Target sequence: MPRERRQKDSEASDASPQVRQERKWIWYHPEQDGKPAKKEFNSLPAAGKGRLLAVVKRYLEGASRRHDIDHLGSGMYEARTQVGNDHYRVLFFHWGPDCVALTAFYKNQRKTPKVEKERAESRRTQWEGQYGKHP

Starting minibinder sequence: MLSVSERIARIFKQAKRRAYRLRKQGKKRELNRFLDDFFEEYAAALFSLPVEDADELAEAKKAFFQNLAPLLEEGGYSAATFLRLFRELTDA

Backbone model:
Amino acid sequence: MPRERRQKDSEASDASPQVRQERKWIWYHPEQDGKPAKKEFNSLPAAGKGRLLAVVKRYLEGASRRHDIDHLGSGMYEARTQVGNDHYRVLFFHWGPDCVALTAFYKNQRKTPKVEKERAESRRTQWEGQYGKHP
Amino acid sequence: MLSVSERIARIFKQAKRRAYRLRKQGKKRELNRFLDDFFEEYAAALFSLPVEDADELAEAKKAFFQNLAPLLEEGGYSAATFLRLFRELTDA
């Protein structure tokens, strides 16, 4: 019986990085200039910033740990960590395959402040108005 | 007294030794967990460097990247996302 099933499996060139593109992390930027969410993240205390960066990395790689990510409803997500009594957060949403980070902050309380949720929602609305609901 | 760069290299040397043992033992899950924990702790330390120590920060970043590549190869670990995210945060 001949080996007729030596099918083509040199599709490695096509199954390479472009097909399995990593989920991107995008910092919210308004029409004019700047990246206010990136600025907010960079102003965080160093210990929380480093831990929060690791949470974001794990999420983008599909390796989230218990309590890394919370779903706040209506497609709003929260990456989170805690250092002592300080709760560090990045609020983000999915824009097609990618994540858009909307706000970054820390508070000494467990509940995400209403003002931060409202800021994230306002920035999401502006983003979608400027760039569309899909990439 | 050891420079920031030399202290970083010593930490990475110990991490590389442990990563090598885990890889040799075929413990992929433990290796990835160890590398994640190492990145979390080390990224926190790196971000704590004062801005006024620009030469020291540049040396720390250089030492960090020079040591990171061998660890990524040992783990078969997708650090491309972390490297991109980290560079984005540290670029002007």

The target is a phage-related protein from Actinomycetes. Its site combines a hydrophobic patch (W25, W27, F41, L53, V56) with a largely basic rim (K38, R51, K57, R58, R65), and the 92-residue binder meets it with helices 2 and 4. All structures and binding effects here are calculated, and only experiments could confirm them.

Every replacement is made in the binder. Each mutant is compared with the parent sequence, the best design up to that point.

## Mutant 1

Binder S48, in helix 2, grazes target A46. What does S48A do?

Prediction: Predicted affinity rises, and S48A is kept. The light contact is unchanged, so the gain may reflect alanine's greater preference for helices.

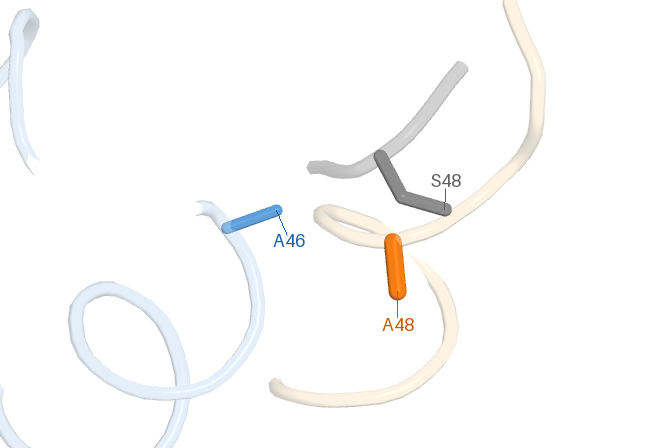
S48A beside target A46, with the old side chain gray, the new one orange and the target's residues blue. Dashes in these pictures mark polar contacts in a single prediction; the discussion ignores those that don't recur across predictions.

## Mutant 2

Binder F39 (helix 2) rests against target L53, A54 and K57, while binder R84 (helix 4) brushes target R23 and W25. How does F39L/R84N fare?

Prediction: The pair is predicted to weaken binding greatly and is dropped. No reliable bound arrangement emerges, so contacts cannot explain the loss.

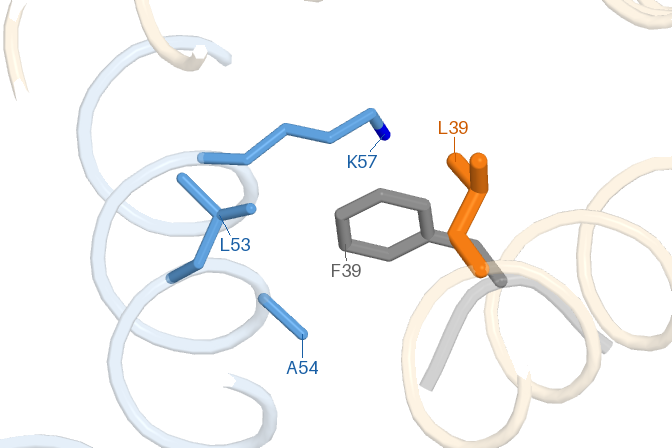
F39L with target L53, A54 and K57.

## Mutant 3

Binder L89, in helix 4, touches target W27, F41 and L53, and its backbone bonds to target N42. What happens with F39L/L89F?

Prediction: The calculation favors this mutant, and both replacements are carried forward. F89 loses the backbone bond but adds target W25 and V56, while L39 keeps only target K57. The larger ring plausibly fills the hydrophobic patch better, though its effect is not isolated.

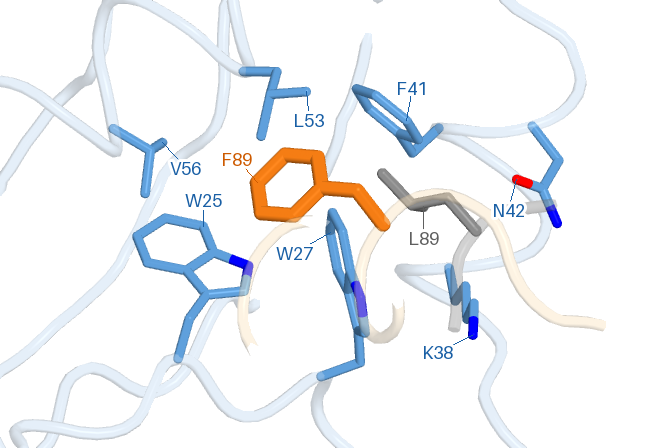
L89F among target W25, W27, F41, L53 and V56.

## Mutant 4

Binder G76, in a loop, has no lasting partner, and R84 now forms a salt bridge with target E22. What follows from G76Y/R84N?

Prediction: Predicted affinity falls sharply, and the parent sequence stands. Y76 stays unengaged, while N84 meets target K24 and hydrogen-bonds to the target's W25 backbone. These contacts do not explain the loss. Asparagine may suit the helix poorly, or the loop may need glycine's flexibility.

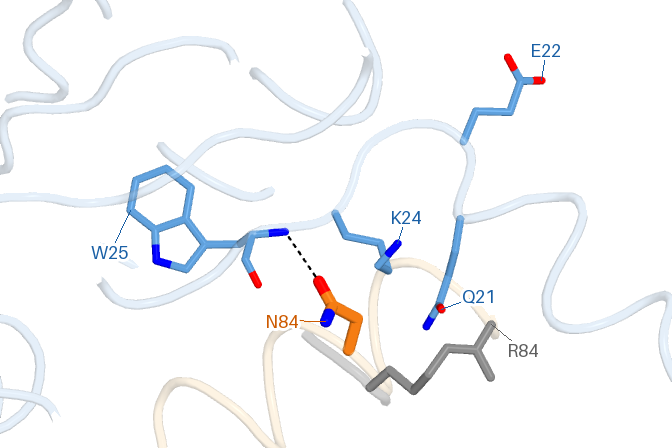
R84N near target E22, K24 and W25.

## Mutant 5

Binder F82, in helix 4, leans on target K57, and the binder's terminal A92 skims target K38. What is the effect of F82D/A92Y?

Prediction: This mutant is predicted to destabilize the complex and is set aside. Y92 finds no partner. D82 still meets target K57 but lies near target E61, so charge repulsion and lost nonpolar surface are possible causes.

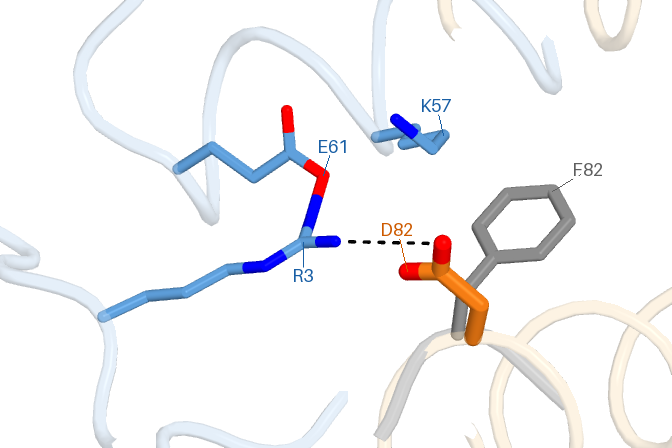
F82D with target K57 and E61.

## Mutant 6

Binder F12, in helix 1, is outside the interface, and R84 pairs with target E22. How does F12L/R84H compare?

Prediction: It is predicted to strengthen binding and becomes the parent sequence. L12 remains outside the interface, and H84 trades the salt bridge for contacts with target K24 and the W25 backbone. N84 makes those too, so they cannot alone explain the gain. New contacts of binder D36, S78 and T81 with target R58, E61 and L60, respectively, may contribute.

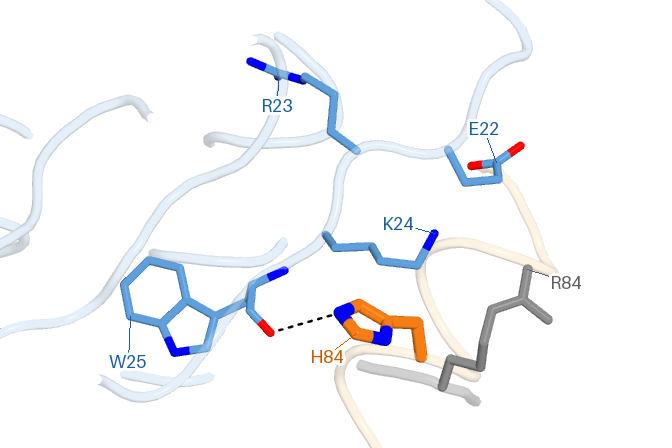
R84H beside target E22, K24 and W25.

## Mutant 7

Binder A43, in helix 2, lightly meets target G50 and L53, while F89 occupies the hydrophobic patch. What does A43L/F89Y bring?

Prediction: The calculation strongly disfavors it, and neither replacement is kept. The binder cannot be placed with confidence. Leucine may crowd the target helix, or tyrosine's hydroxyl may be costly to bury.

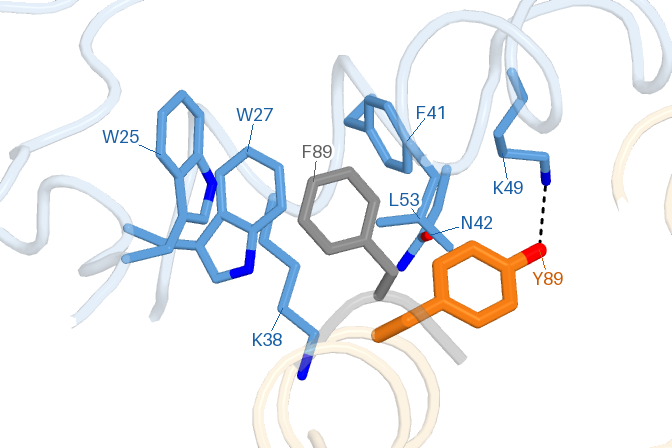
F89Y among target W25, W27, F41 and L53.

## Mutant 8

Binder E88, in helix 4, makes backbone hydrogen bonds with target W27 and K38, next to binder F89 in the patch. What about E88K/F89Y?

Prediction: A steep fall in predicted affinity leaves the parent sequence in place. There is no dependable complex to inspect. The hydroxyl is again suspect, although lysine could also be repelled by target K35 and K38.

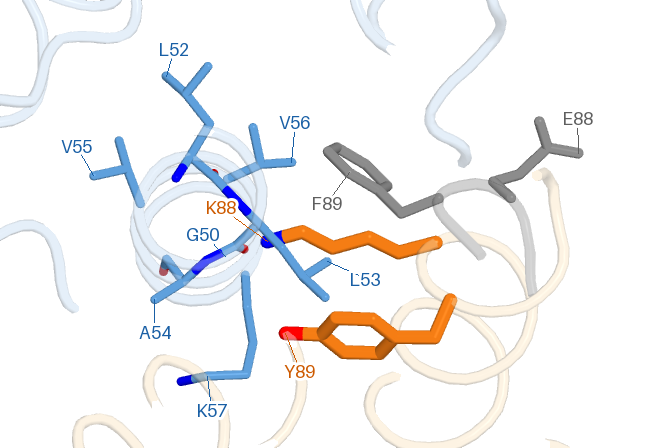
E88K/F89Y laid onto the parent's pose, with target G50 through K57.

## Mutant 9

Binder Y77, in a loop, lies against target K57, and F89 still sits in the patch. How does Y77M/F89Y do?

Prediction: It is predicted to diminish binding severely and is discarded, with no trustworthy placement. F89Y is now common to three large losses, suggesting that the patch tolerates a hydroxyl poorly, though it is never tested alone.

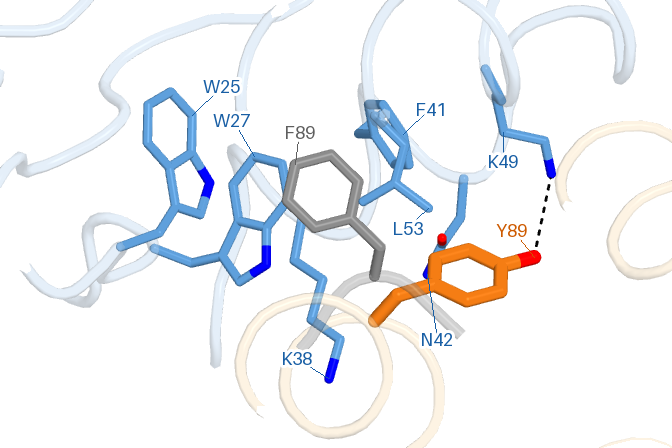
F89Y with target W25, W27, F41 and L53.

## Mutant 10

Binder Y77 touches target K57, and binder H84 meets target K24 and W25. What comes of Y77F/H84R?

Prediction: Predicted affinity is essentially unchanged, so the parent sequence stays. F77 contacts target E61, and R84 recovers the salt bridge with target E22. Histidine and arginine both seem acceptable here, unless the two replacements offset each other.

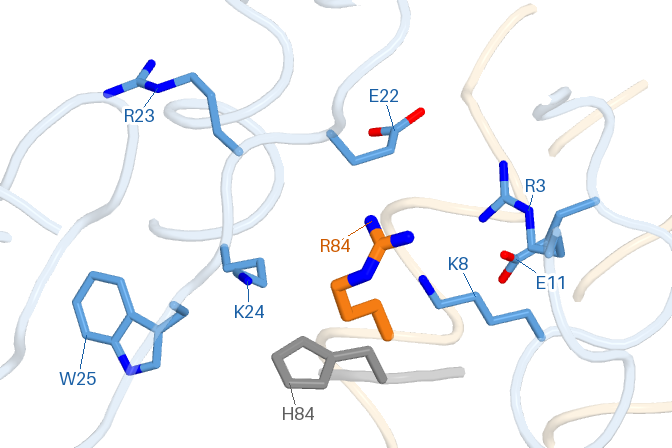
H84R near target E22, K24 and W25.

## Mutant 11

In helix 2, binder L39 contacts target L53 and K57, while binder E40 touches target A54 and forms a salt bridge with target R51. What does L39M/E40R do?

Prediction: The pair is predicted to destabilize the complex greatly and is rejected. Neither new residue holds on to the target. A likely contributor is the reversed charge facing the basic rim.

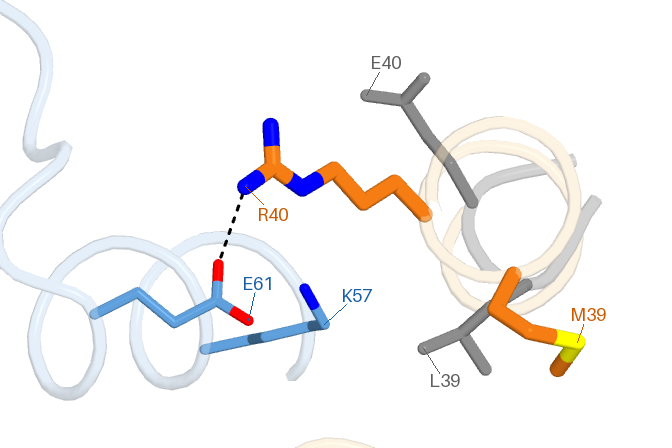
L39M/E40R with target K57 and E61, the old binder laid onto the new pose.

## Mutant 12

Binder D37, in helix 2, pairs with target R65, and E88 has backbone bonds to target W27 and K38. How does D37L/E88Y fare?

Prediction: Predicted affinity falls a long way, and the mutant is dropped. Y88 lies against target W25 and W27, but L37 only grazes target R65, and binder D36 loses its salt bridge to target K57. Removing two acids near a basic surface may outweigh the added aromatic contact.

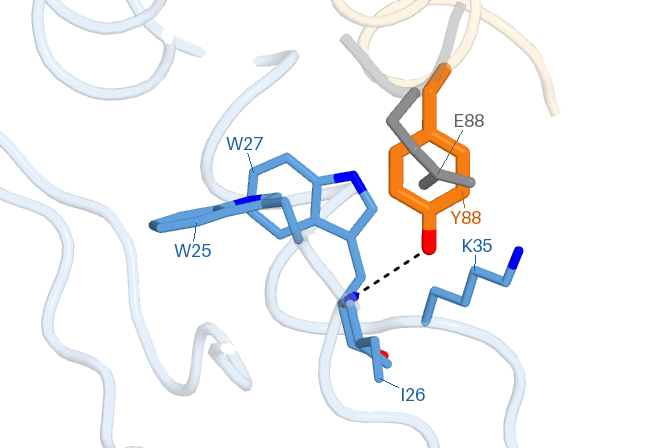
E88Y beside target W25, W27 and K35.

## Mutant 13

Binder D36 (helix 2) forms salt bridges with target K57, R58 and R65, and binder F86 (helix 4) just reaches target L53. What happens with D36S/F86Y?

Prediction: Binding is predicted to weaken, so the parent sequence remains. The binder shifts, Y86 settles against target L53, and S36 offers only a hydrogen bond to target R65. Lost charge pairing is a plausible cause.

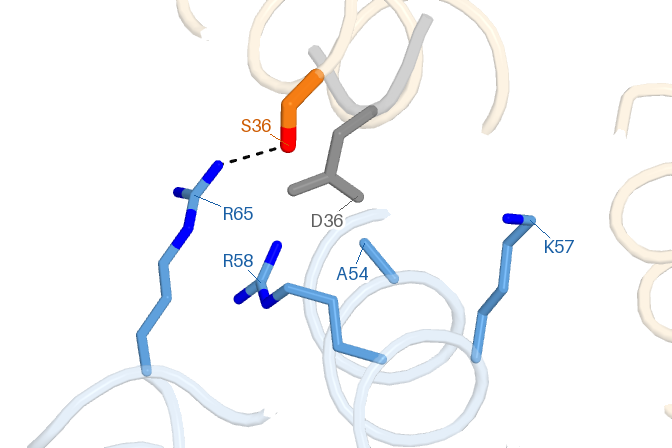
D36S facing target K57, R58 and R65.

## Mutant 14

Binder D91, in the terminal loop, has a backbone hydrogen bond with target K38. What is the effect of D91L?

Prediction: The replacement is disfavored by the calculation and not kept. The backbone bond survives, so contacts do not explain the result. Longer-range attraction between aspartate and the basic target may matter.

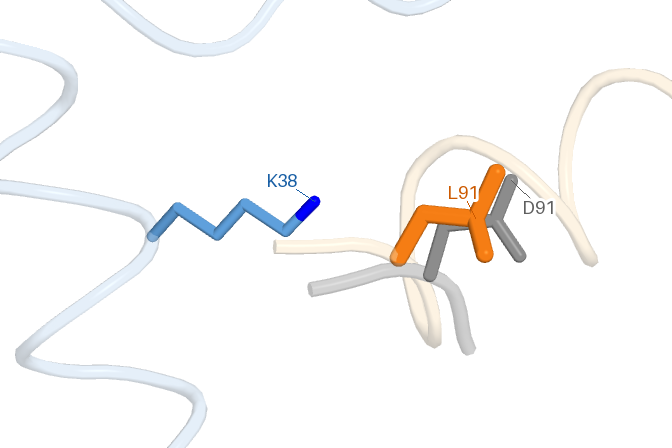
D91L next to target K38.

## Mutant 15

Binder F47, in helix 2, covers target F41, A46, K49 and G50, while F89 sits in the adjoining patch. How does F47L/F89L compare?

Prediction: Predicted affinity falls heavily, and both phenylalanines stay. No convincing complex forms in the calculation. Leucine may be too small at one or both positions.

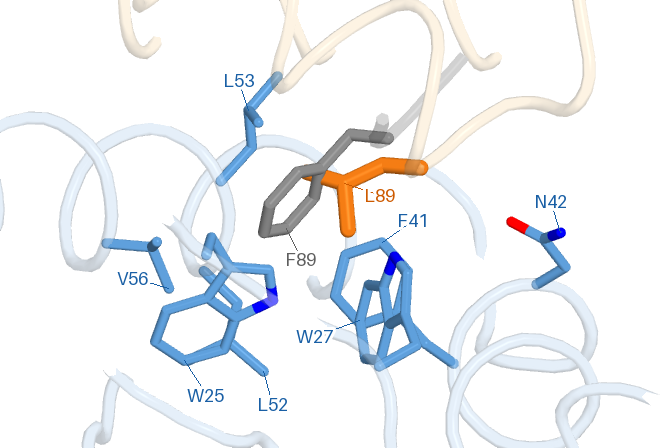
F89L among target W25, W27, F41, L53 and V56.

## Mutant 16

Binder R87, in helix 4, has no regular partner, and A92 brushes target K38. What does R87E/A92D bring?

Prediction: It is predicted to boost binding, and both replacements join the parent sequence. E87 only skims target K38, and D92 stays free. The binder shifts, bringing its A43, F86 and E88 against target G50, L53 and W27, respectively. Added negative charge may suit the basic site even without new salt bridges.

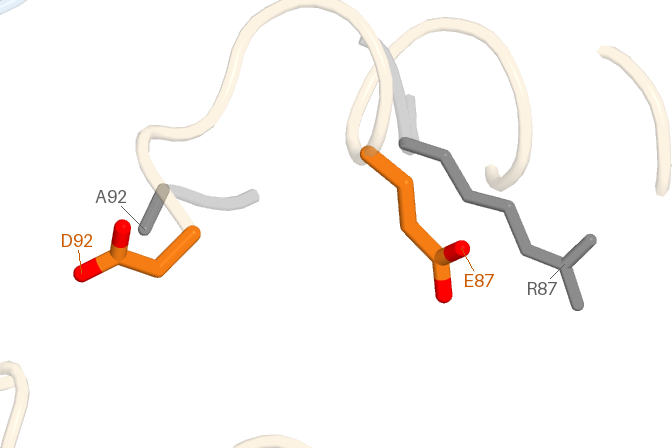
R87E/A92D, with no target residue close enough to be drawn.

## Mutant 17

Binder L39 touches target K57, and F89 spans the patch with a backbone bond to target N42. What if L39F/F89L restores the starting residues?

Prediction: The reversal is strongly disfavored by the calculation and is not adopted. It yields no reliable placement. Together with mutants 3 and 15, this suggests a need for phenylalanine at binder position 89, though position 39 may share the effect.

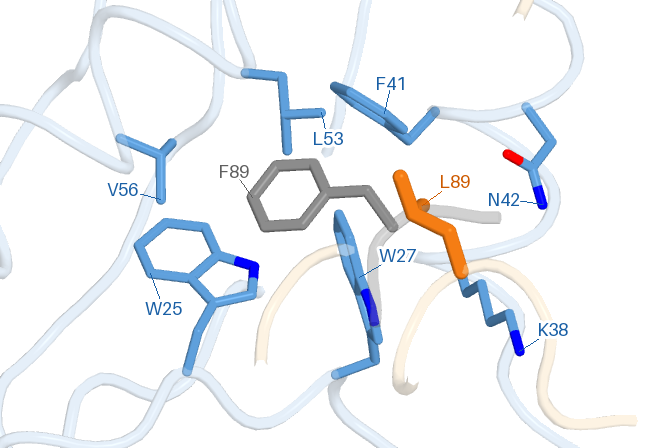
F89L with target W25, W27, F41, N42 and L53.

## Mutant 18

Binder F86 rests on target L53, while binder E88 lies against target W27 and keeps its backbone bonds. What comes of F86M/E88W?

Prediction: This pair is predicted to weaken binding substantially and is left behind. M86 still meets target L53, and W88 reaches target W25 with the backbone bonds intact. The contacts explain little, but as in mutants 8 and 12, losing the acid at position 88 may hurt.

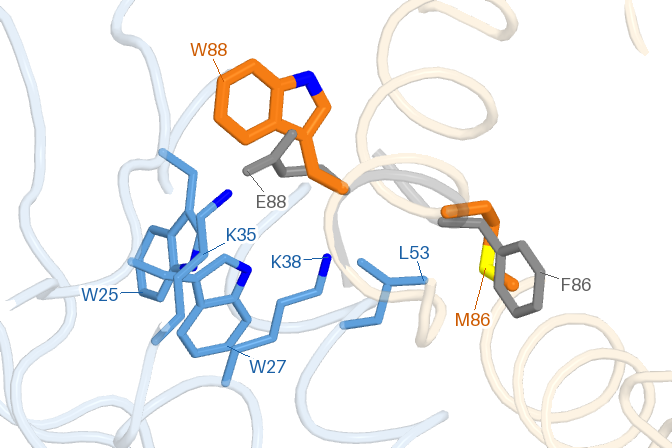
F86M/E88W near target W25, W27, K38 and L53.

## Mutant 19

Binder D37 forms a salt bridge with target R65, and Y77 now only grazes target K57 and E61. How does D37E/Y77Q do?

Prediction: The mutant is predicted to stabilize the complex and is kept. E37 retains the charge but loses the bridge, while Q77 hydrogen-bonds to target K57. Binder S78 regains a backbone bond to target E61, and binder L85 reaches target V56. A better-seated loop may account for the gain.

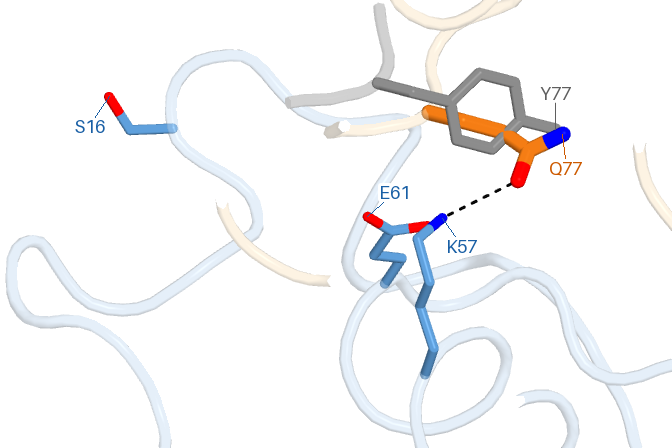
Y77Q beside target K57 and E61.

## What does this target want from a binder?

The best design is mutant 19, with predicted affinity far above the start and a confidently modelled interface. It carries F12L/D37E/F39L/S48A/Y77Q/R84H/R87E/L89F/A92D.

Final sequence: MLSVSERIARILKQAKRRAYRLRKQGKKRELNRFLDEFLEEYAAALFALPVEDADELAEAKKAFFQNLAPLLEEGGQSAATFLHLFEEFTDD

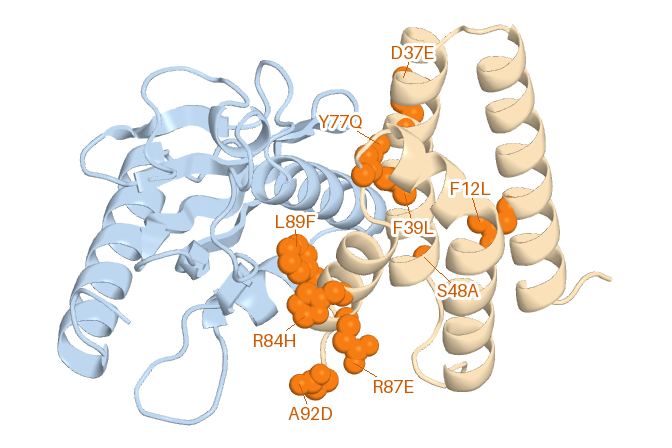
The final complex, with the target pale blue, the binder pale orange and side chains that differ from the start as orange spheres.

The predictions favor a hydrophobic center built on binder F89, which meets target W25, W27, F41, L53 and V56. Binder F47, F82, L85 and F86 surround target L53, with the small binder A43 against target G50 and binder L39 along target K57.

Around that center they favor acids. Binder D36 pairs with target R65, and binder E40 with target R51 and R58. Negative charge at binder positions 37, 87, 88, 91 and 92 also appears compatible or helpful without salt bridges. In the binder's loop, polar Q77 and the S78 backbone bond to target K57 and E61.

The calculation disfavors mutants with tyrosine or leucine at binder position 89, asparagine at 84 or aspartate at 82, and those that exchange interface acids for neutral or basic residues. Because most replacements come in pairs, these preferences are inferences about what to avoid.